The target was a type II toxin-antitoxin system toxin of the PemK/MazF family, from an unclassified Methanohalophilus; the sequence may be one domain of it. Its site comprised a loop and neighbouring strands, and the binder was an antibody Fv.

Target sequence: MRRDVILCQITSRKPADNCAVYVSDSDLSEGSLRQGSWVRVNKIFTMESSNVLKIIGNVHLYKQKEIQNKLLKLFL

Starting heavy and light chains: VH: EVQLLESGGGLVQPGGSLRLSCAASGFTFSSYDMSWVRQAPGKGLEWVSAITSEDGSTYYADSVKGRFTISRDNSKNTLYLQMNSLRAEDTAVYYCAKTDQDYQAFDFWGQGTLVTVSS VL: DIQMTQSPSSLSASVGDRVTITCRASQSVYEFLNWYQQKPGKAPKLLIYAASKLQSGVPSRFSGSGSGTDFTLTISSLQPEDFATYYCQQTFSTPFTFGQGTKVEIK

Modelled complex:
Amino acid sequence: MRRDVILCQITSRKPADNCAVYVSDSDLSEGSLRQGSWVRVNKIFTMESSNVLKIIGNVHLYKQKEIQNKLLKLFL
Amino acid sequence: EVQLLESGGGLVQPGGSLRLSCAASGFTFSSYDMSWVRQAPGKGLEWVSAITSEDGSTYYADSVKGRFTISRDNSKNTLYLQMNSLRAEDTAVYYCAKTDQDYQAFDFWGQGTLVTVSS
Amino acid sequence: DIQMTQSPSSLSASVGDRVTITCRASQSVYEFLNWYQQKPGKAPKLLIYAASKLQSGVPSRFSGSGSGTDFTLTISSLQPEDFATYYCQQTFSTPFTFGQGTKVEIK
Repeated sequence: MRRDVILCQITSRKPADNCAVYVSDSDLSEGSLRQGSWVRVNKIFTMESSNVLKIIGNVHLYKQKEIQNKLLKLFL
Repeated sequence: EVQLLESGGGLVQPGGSLRLSCAASGFTFSSYDMSWVRQAPGKGLEWVSAITSEDGSTYYADSVKGRFTISRDNSKNTLYLQMNSLRAEDTAVYYCAKTDQDYQAFDFWGQGTLVTVSS
Repeated sequence: DIQMTQSPSSLSASVGDRVTITCRASQSVYEFLNWYQQKPGKAPKLLIYAASKLQSGVPSRFSGSGSGTDFTLTISSLQPEDFATYYCQQTFSTPFTFGQGTKVEIK
């Protein structure tokens, strides 16, 4: 069974656009970040799940909703 | 050594136009987002506009939106601000600023060029 | 838009004083807060970026603190060359707004 995942680019560099959501270490429910990073909801791509090398954590639900809301605004 | 040099300021009547230039040197211009910041005489700093290095996306303060256009020419290491429909409240020193890549901090500024909008 | 409110608007101090300037954002900017110094007739100069990181070449008597909405610039021992106007700026989202400035004058 093939499973594709939809991903957003993450960067530690602040983009100038307002299409990114900041994620700090305290926003994680699991794992850790050495430095805050930006989830770029306008940089969307797909890959097969077998090509995912590592899951380094999960974000808290409030941050998941923030990311989802920002993503939805791109299409509206 | 990073250097930014603004030019193109001057005296213009209300409703007129000016184009400001900012010549950049001492860094890889095409790799950095750039901004314009203005300061009216005796007043504070006001961010005016930014342009990204990644895809040339542009952002404007509401006070200038629709009248000003930021652009860049990476082959000439030059940032531009086209100012149309000028008003008296646009009178200011206009600064060109380079951002850092991580925080969008304005780590280097030009000397500024004065724009005076007066009858 | 994120509004930045500085206080005080001006202050008078003597050489050697500890000076504290505050900046409040209308919503969280996390650590994306920068501080600038501007002397009359000159361009602004970056002092502090990312709330607390000292820009290269800036004296260690300058420090920044805070995160979220409340930020502080501190000059631990004011020097004659520190009489200037200071601005905070958020770079969390466009427009990248500045505070109204704090003028530091000799007493």

Numbering is sequential along each chain, and residues not labelled heavy or light are the target's. The starting design lay against the loop from Arg13 to Asn18 and the strand residues Tyr22, Trp38 and Arg40. All structures and outcomes here are computed predictions that have not been verified by measurement. Each mutant was built on and compared with the reference, the best design up to that point.

## Light F32Y

Light Phe32, in CDR-L1, packed against Lys14, Tyr22 and Trp38. Predicted affinity showed no real departure from the reference, which was retained. Tyrosine kept the packing and added a hydrogen bond to Trp38, but heavy Gln101 lost contact with Arg13, perhaps offsetting it.

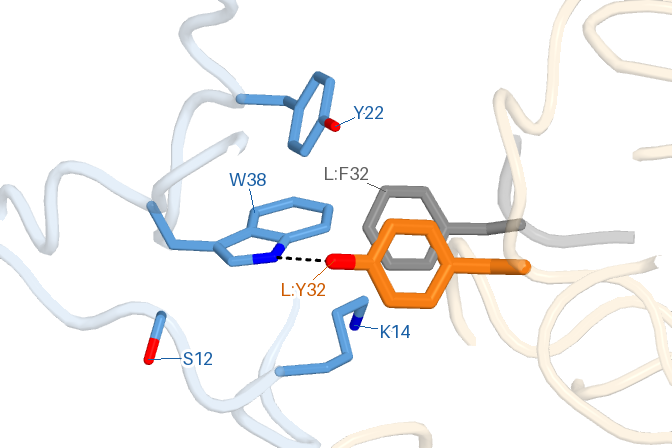
Light F32Y near Lys14, Tyr22 and Trp38, with the old side chain gray, the new one orange and target residues blue. Dashes in these pictures mark polar contacts in a single prediction; the text counts only contacts that most of the models share.

## Heavy D102L

Heavy Asp102, in CDR-H3, made a backbone-to-backbone hydrogen bond with Lys14. With leucine here, binding would probably be compromised. The mutant could not be placed reliably on the target. An acid may suit the basic Arg13 and Lys14 nearby better than a hydrophobic group.

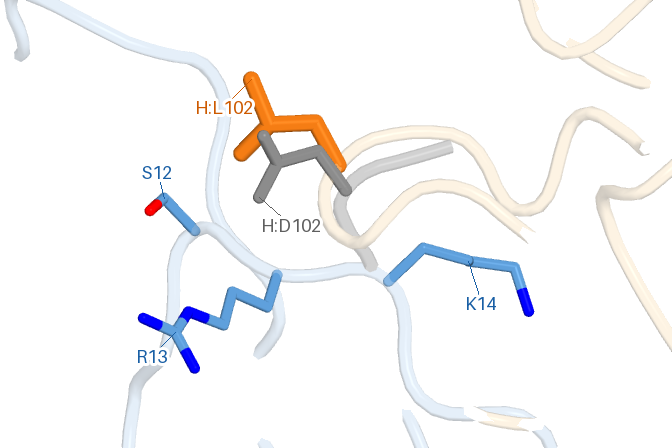
Heavy D102L near Ser12, Arg13 and Lys14.

## Heavy Q101E/light S93H

Heavy Gln101 (CDR-H3) rested against Arg13, and light Ser93 (CDR-L3) grazed Asn18. The predicted binding outcome was a gain, and this mutant became the reference. Heavy Glu101 kept the packing and added a backbone hydrogen bond to Arg13, while light His93 packed against Asn18. Charge complementarity or the fuller contact could have helped; neither mutation was tested alone.

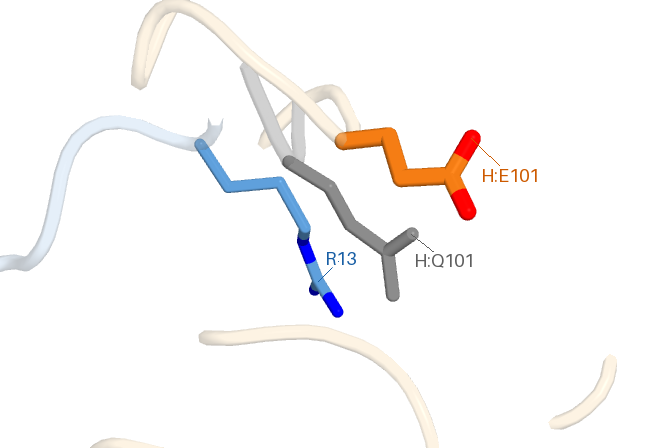
Heavy Q101E beside Arg13.

## Light F32Y/F92T

Light Phe32 lay against Lys14, Tyr22 and Trp38; light Phe92 (CDR-L3) packed on Trp38 and bonded to Lys14 through its backbone. Predicted affinity improved, and both mutations were carried forward. Light Tyr32 again added a hydrogen bond to Trp38. Light Thr92 kept the backbone bond but left Trp38, which light Tyr30 now contacted. Since F32Y alone had been neutral in the starting design, the smaller threonine may have helped by making room around Trp38.

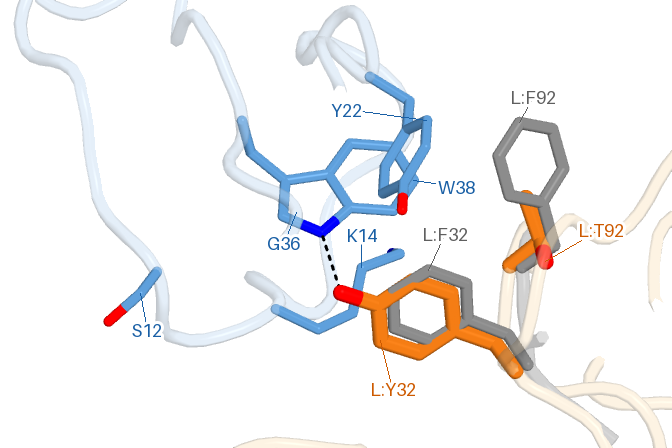
Light F32Y/F92T near Lys14, Tyr22 and Trp38.

## Light Y30R/T92R

Light Tyr30 (CDR-L1) packed against Tyr22 and Trp38, and light Thr92 made its backbone bond to Lys14. With both replaced, binding would probably be severely compromised. No dependable pose emerged. Losing the ring and adding positive charge near Lys14 were both plausible causes.

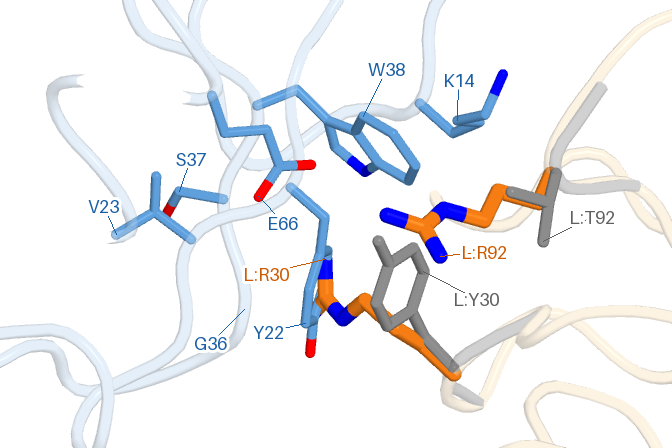
Light Y30R/T92R laid onto the earlier design's pose, near Lys14, Tyr22 and Trp38.

## Light Y30V

This mutation replaced only the light Tyr30 ring that met Tyr22 and Trp38. Against the reference, the modelled binding outcome was a loss. Valine reached Tyr22 but not Trp38; light Glu31 also lost its hold on Tyr22, and heavy Glu101 its hydrogen bond to Arg13. Valine was probably too short to span the aromatic pair.

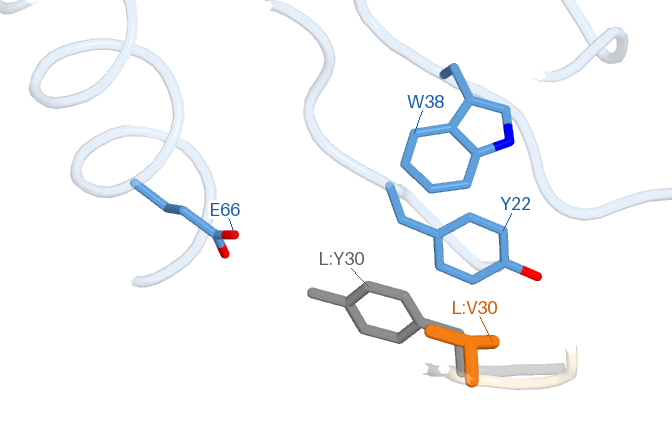
Light Y30V near Tyr22 and Trp38.

## Heavy S31D/light T92R

Heavy Ser31 (CDR-H1) only brushed Arg13, while the backbone of light Thr92 bonded to Lys14. Predicted affinity declined from the reference. Heavy Asp31 remained marginal and light Arg92 kept the backbone bond, so the contacts did not explain the result. Repulsion between the arginine and Lys14 was one possibility.

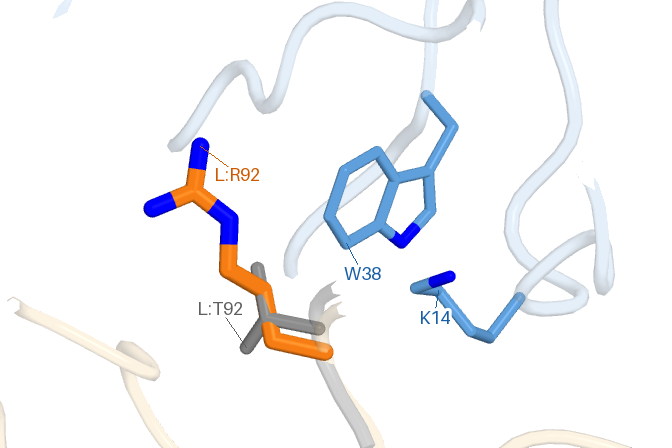
Light T92R near Lys14 and Trp38.

## Heavy T52M

Heavy Thr52, in CDR-H2, made slight contact with Ala16. With methionine here, binding would probably be greatly weakened. The complex could not be modelled with confidence. The longer side chain may have crowded the target loop.

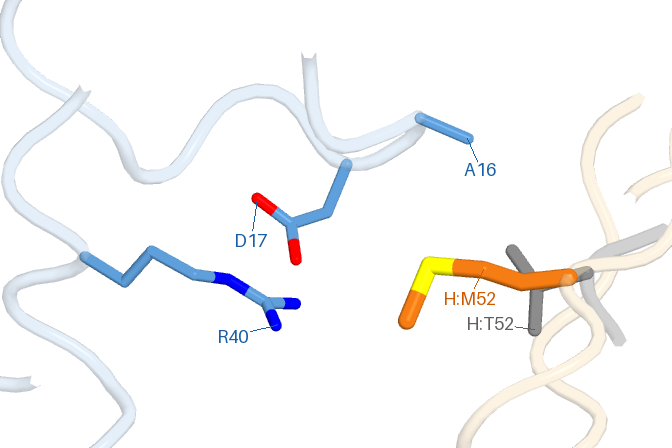
Heavy T52M near Ala16, Asp17 and Arg40.

## Light Y32S

Light Tyr32 packed against Lys14, Tyr22 and Trp38 and hydrogen-bonded to Trp38. The predicted binding outcome was a large loss, with no reliable pose. Serine retained a hydroxyl but presumably could not fill the space that the ring had occupied.

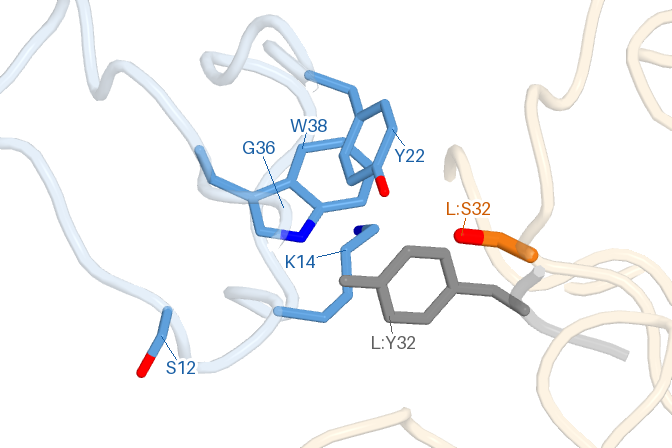
Light Y32S near Lys14, Tyr22 and Trp38.

## Heavy Y103E/light H93W

Heavy Tyr103 (CDR-H3) lightly touched Lys14 and Gln35; light His93 packed against and hydrogen-bonded to Asn18. Predicted affinity fell far below the reference, and the mutant's placement was uncertain. Tryptophan may have been too bulky beside Asn18, or the heavy-chain tyrosine may have supported its own loop.

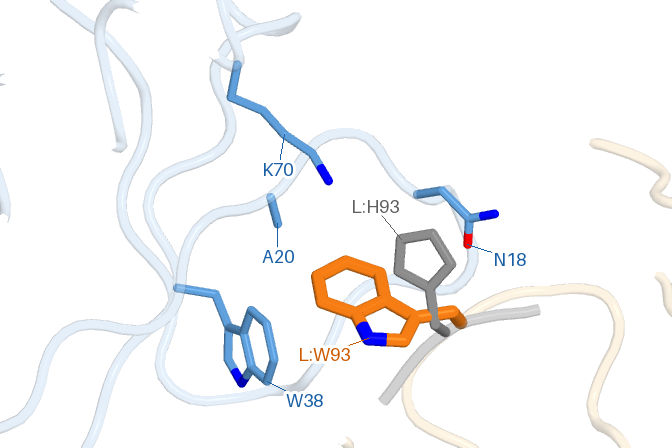
Light H93W near Asn18, Ala20 and Trp38.

## Heavy S31V/light Y30H

Heavy Ser31 sat at the fringe of Arg13, and light Tyr30 spanned Tyr22 and Trp38. With these mutations, binding would probably be impaired. Heavy Val31 made no lasting contact, and light His30 met only Tyr22. The missing Trp38 contact echoed Y30V, although the heavy-chain mutation may also have contributed.

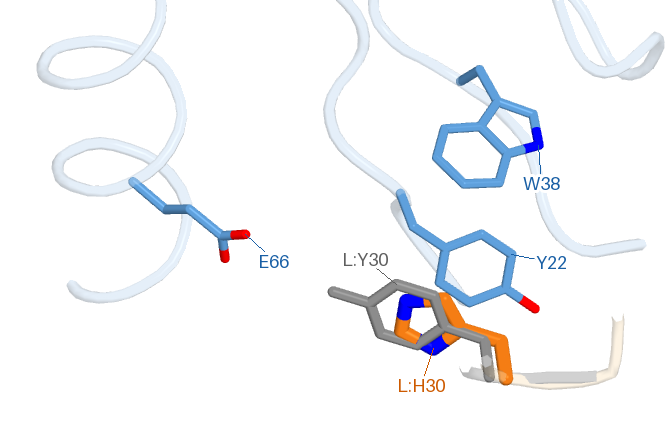
Light Y30H near Tyr22 and Trp38.

## Light T94L

Light Thr94, in CDR-L3, hydrogen-bonded to Asn18 through its backbone and side chain. The computed binding outcome was a gain, making this mutant the reference. Leucine kept the backbone bond and packed against Ala16, Asp17 and Asn18. That broader nonpolar contact apparently outweighed the lost side-chain bond and the lost packing of heavy Tyr59 on Ala16 and heavy Glu101 on Arg13.

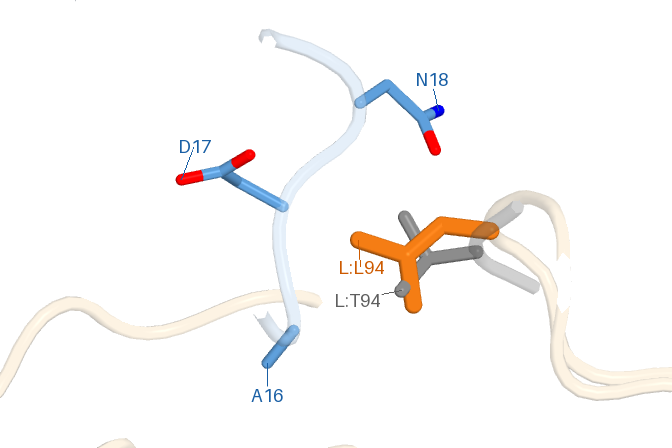
Light T94L beside Ala16, Asp17 and Asn18.

## Light T91Y

Light Thr91, in CDR-L3, scarcely reached Lys14. Predicted affinity declined steeply from the reference. No trustworthy pose was found, suggesting that a large ring did not fit beside the target loop.

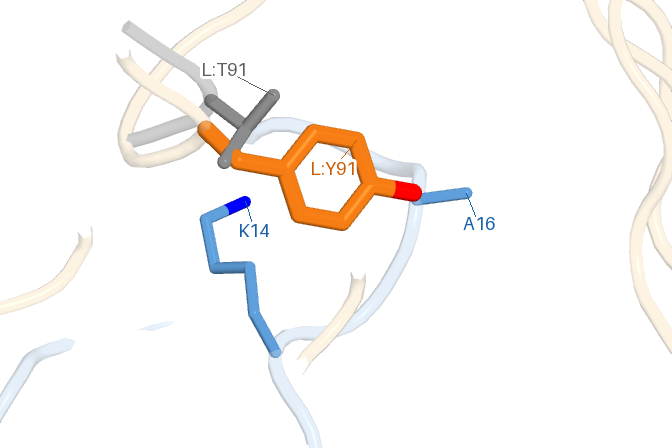
Light T91Y near Lys14 and Ala16.

## Heavy D102G/Q104N

Heavy Asp102 and heavy Gln104 (CDR-H3) each hydrogen-bonded to the Lys14 backbone, and the glutamine also packed along Lys14, Pro15 and Ala16. With both shortened, binding would probably be badly compromised. The binding mode was unresolved. Glycine may have loosened CDR-H3, and asparagine may have lacked the necessary reach.

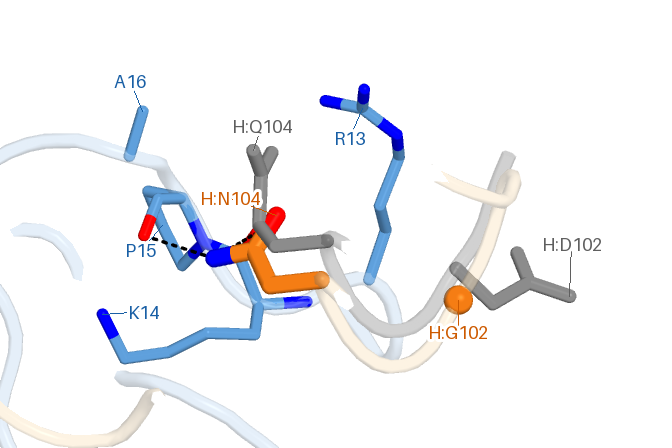
Heavy D102G/Q104N near Arg13, Lys14, Pro15 and Ala16.

## Heavy Y59S/Q104N

Heavy Tyr59 (CDR-H2) rested on Asp17, and heavy Gln104 lay along Lys14 to Ala16. The predicted binding outcome was a large loss. Heavy Ser59 made no stable contact, heavy Asn104 kept only the hydrogen bond to Lys14, and light Leu94 lost Ala16 and Asn18. A new salt bridge from heavy Asp33 to Arg13 apparently could not replace this packing.

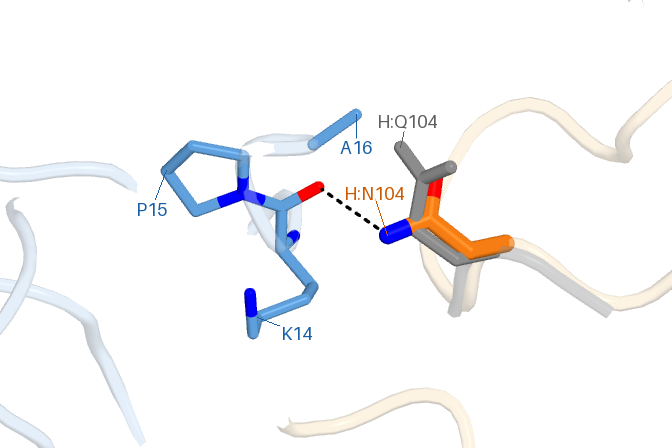
Heavy Q104N beside Lys14, Pro15 and Ala16.

## Light Y32W/T92D

Light Tyr32 contacted Lys14, Tyr22 and Trp38, and light Thr92 bonded to Lys14 through its backbone. Predicted affinity dropped sharply from the reference. Light Trp32 kept the packing without the hydrogen bond to Trp38, and light Asp92 kept the backbone bond. Heavy Tyr103 gained contact with Trp38 and light Thr91 a backbone bond to Lys14, but light Tyr30 lost Tyr22 and Trp38, and heavy Glu54 lost a salt bridge to Lys43. The larger ring or the new charge may have disturbed the aromatic cluster.

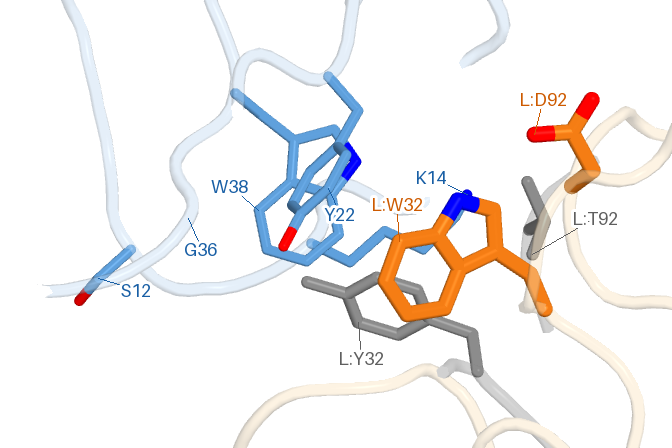
Light Y32W/T92D near Lys14, Tyr22 and Trp38.

## Heavy D102G/light Y32M

Heavy Asp102 bonded to the Lys14 backbone, and light Tyr32 sat among Lys14, Tyr22 and Trp38. With these mutations, binding would probably be much weaker. Heavy Gly102 preserved the backbone bond, but light Met32 touched only Trp38. Light Tyr30 lost Trp38 and heavy Glu54 lost Lys43, while heavy Tyr59 regained Ala16 and light Thr91 bonded to Lys14. Removal of the ring was a likely cause, though not separable from removal of the acid.

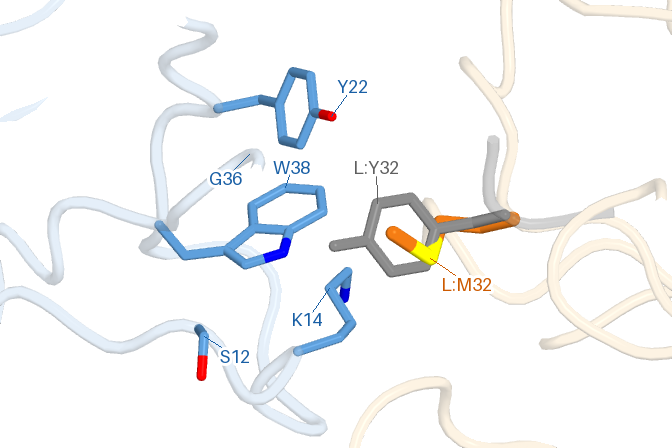
Light Y32M near Lys14, Tyr22 and Trp38.

## Heavy Y103Q/light H93L

In this reference, heavy Tyr103 only skimmed Lys14, and light His93 only skimmed Asn18. The modelled binding outcome was a large loss, without a credible pose. Such faint contacts did not account for it; either residue may have helped to shape its own loop.

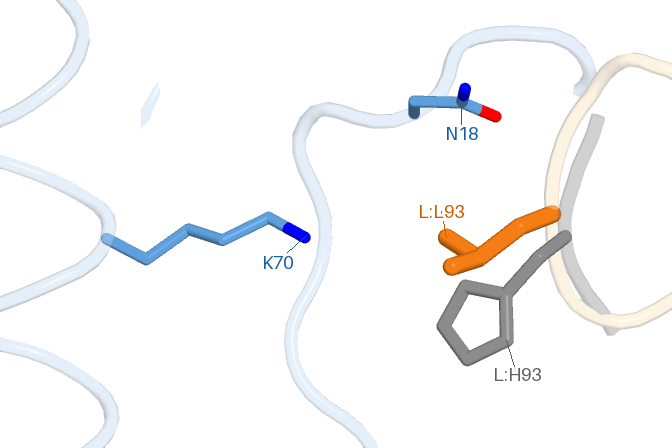
Light H93L near Asn18 and Lys70.

## Final design

The best design carried heavy Q101E and light F32Y/F92T/S93H/T94L. It was predicted to bind far better than the starting design, with moderate confidence in the interface.

Final heavy and light chains: VH: EVQLLESGGGLVQPGGSLRLSCAASGFTFSSYDMSWVRQAPGKGLEWVSAITSEDGSTYYADSVKGRFTISRDNSKNTLYLQMNSLRAEDTAVYYCAKTDEDYQAFDFWGQGTLVTVSS VL: DIQMTQSPSSLSASVGDRVTITCRASQSVYEYLNWYQQKPGKAPKLLIYAASKLQSGVPSRFSGSGSGTDFTLTISSLQPEDFATYYCQQTTHLPFTFGQGTKVEIK

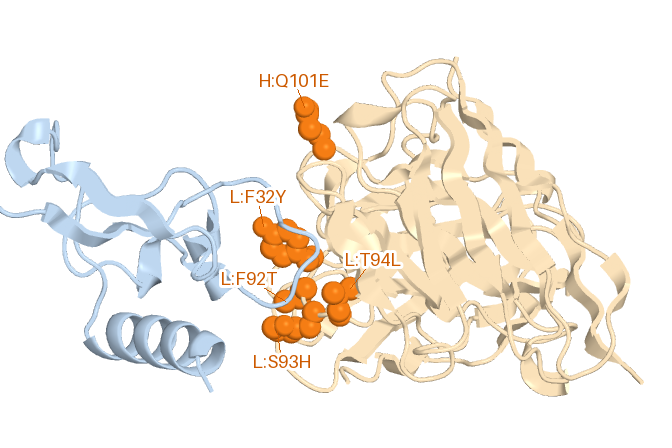
The final complex, with the target pale blue, the binder pale orange and side chains that differ from the start as orange spheres.

## What the predictions favored

The predictions favored a binder that held the Arg13 to Asn18 loop with hydrogen bonds involving backbone atoms, made by heavy Glu101, Asp102 and Gln104 and light Thr92 and Leu94. Side chains still mattered: the preferred set had acids at heavy 101 and 102, a full-length glutamine at heavy 104, a small neutral residue at light 92 and leucine at light 94. Heavy Tyr59 covered Asp17.

On the strands, tyrosines at light 30 and 32 were favored against Tyr22 and Trp38, with phenylalanine comparable at light 32 in the starting design. Light Glu31 also bonded to Tyr22. Heavy Glu54 paired with Arg40 and Lys43, and heavy Asp55 with Lys43, although these acids were never varied.

The predictions disfavored smaller or nonaromatic residues at light 30 and 32, leucine at heavy 102, and bulk at heavy 52 or light 91. On the weaker evidence of paired mutations, they also argued against charge at light 92, tryptophan at light 32, shortening heavy Tyr59 or Gln104, and replacing heavy Tyr103 or light His93.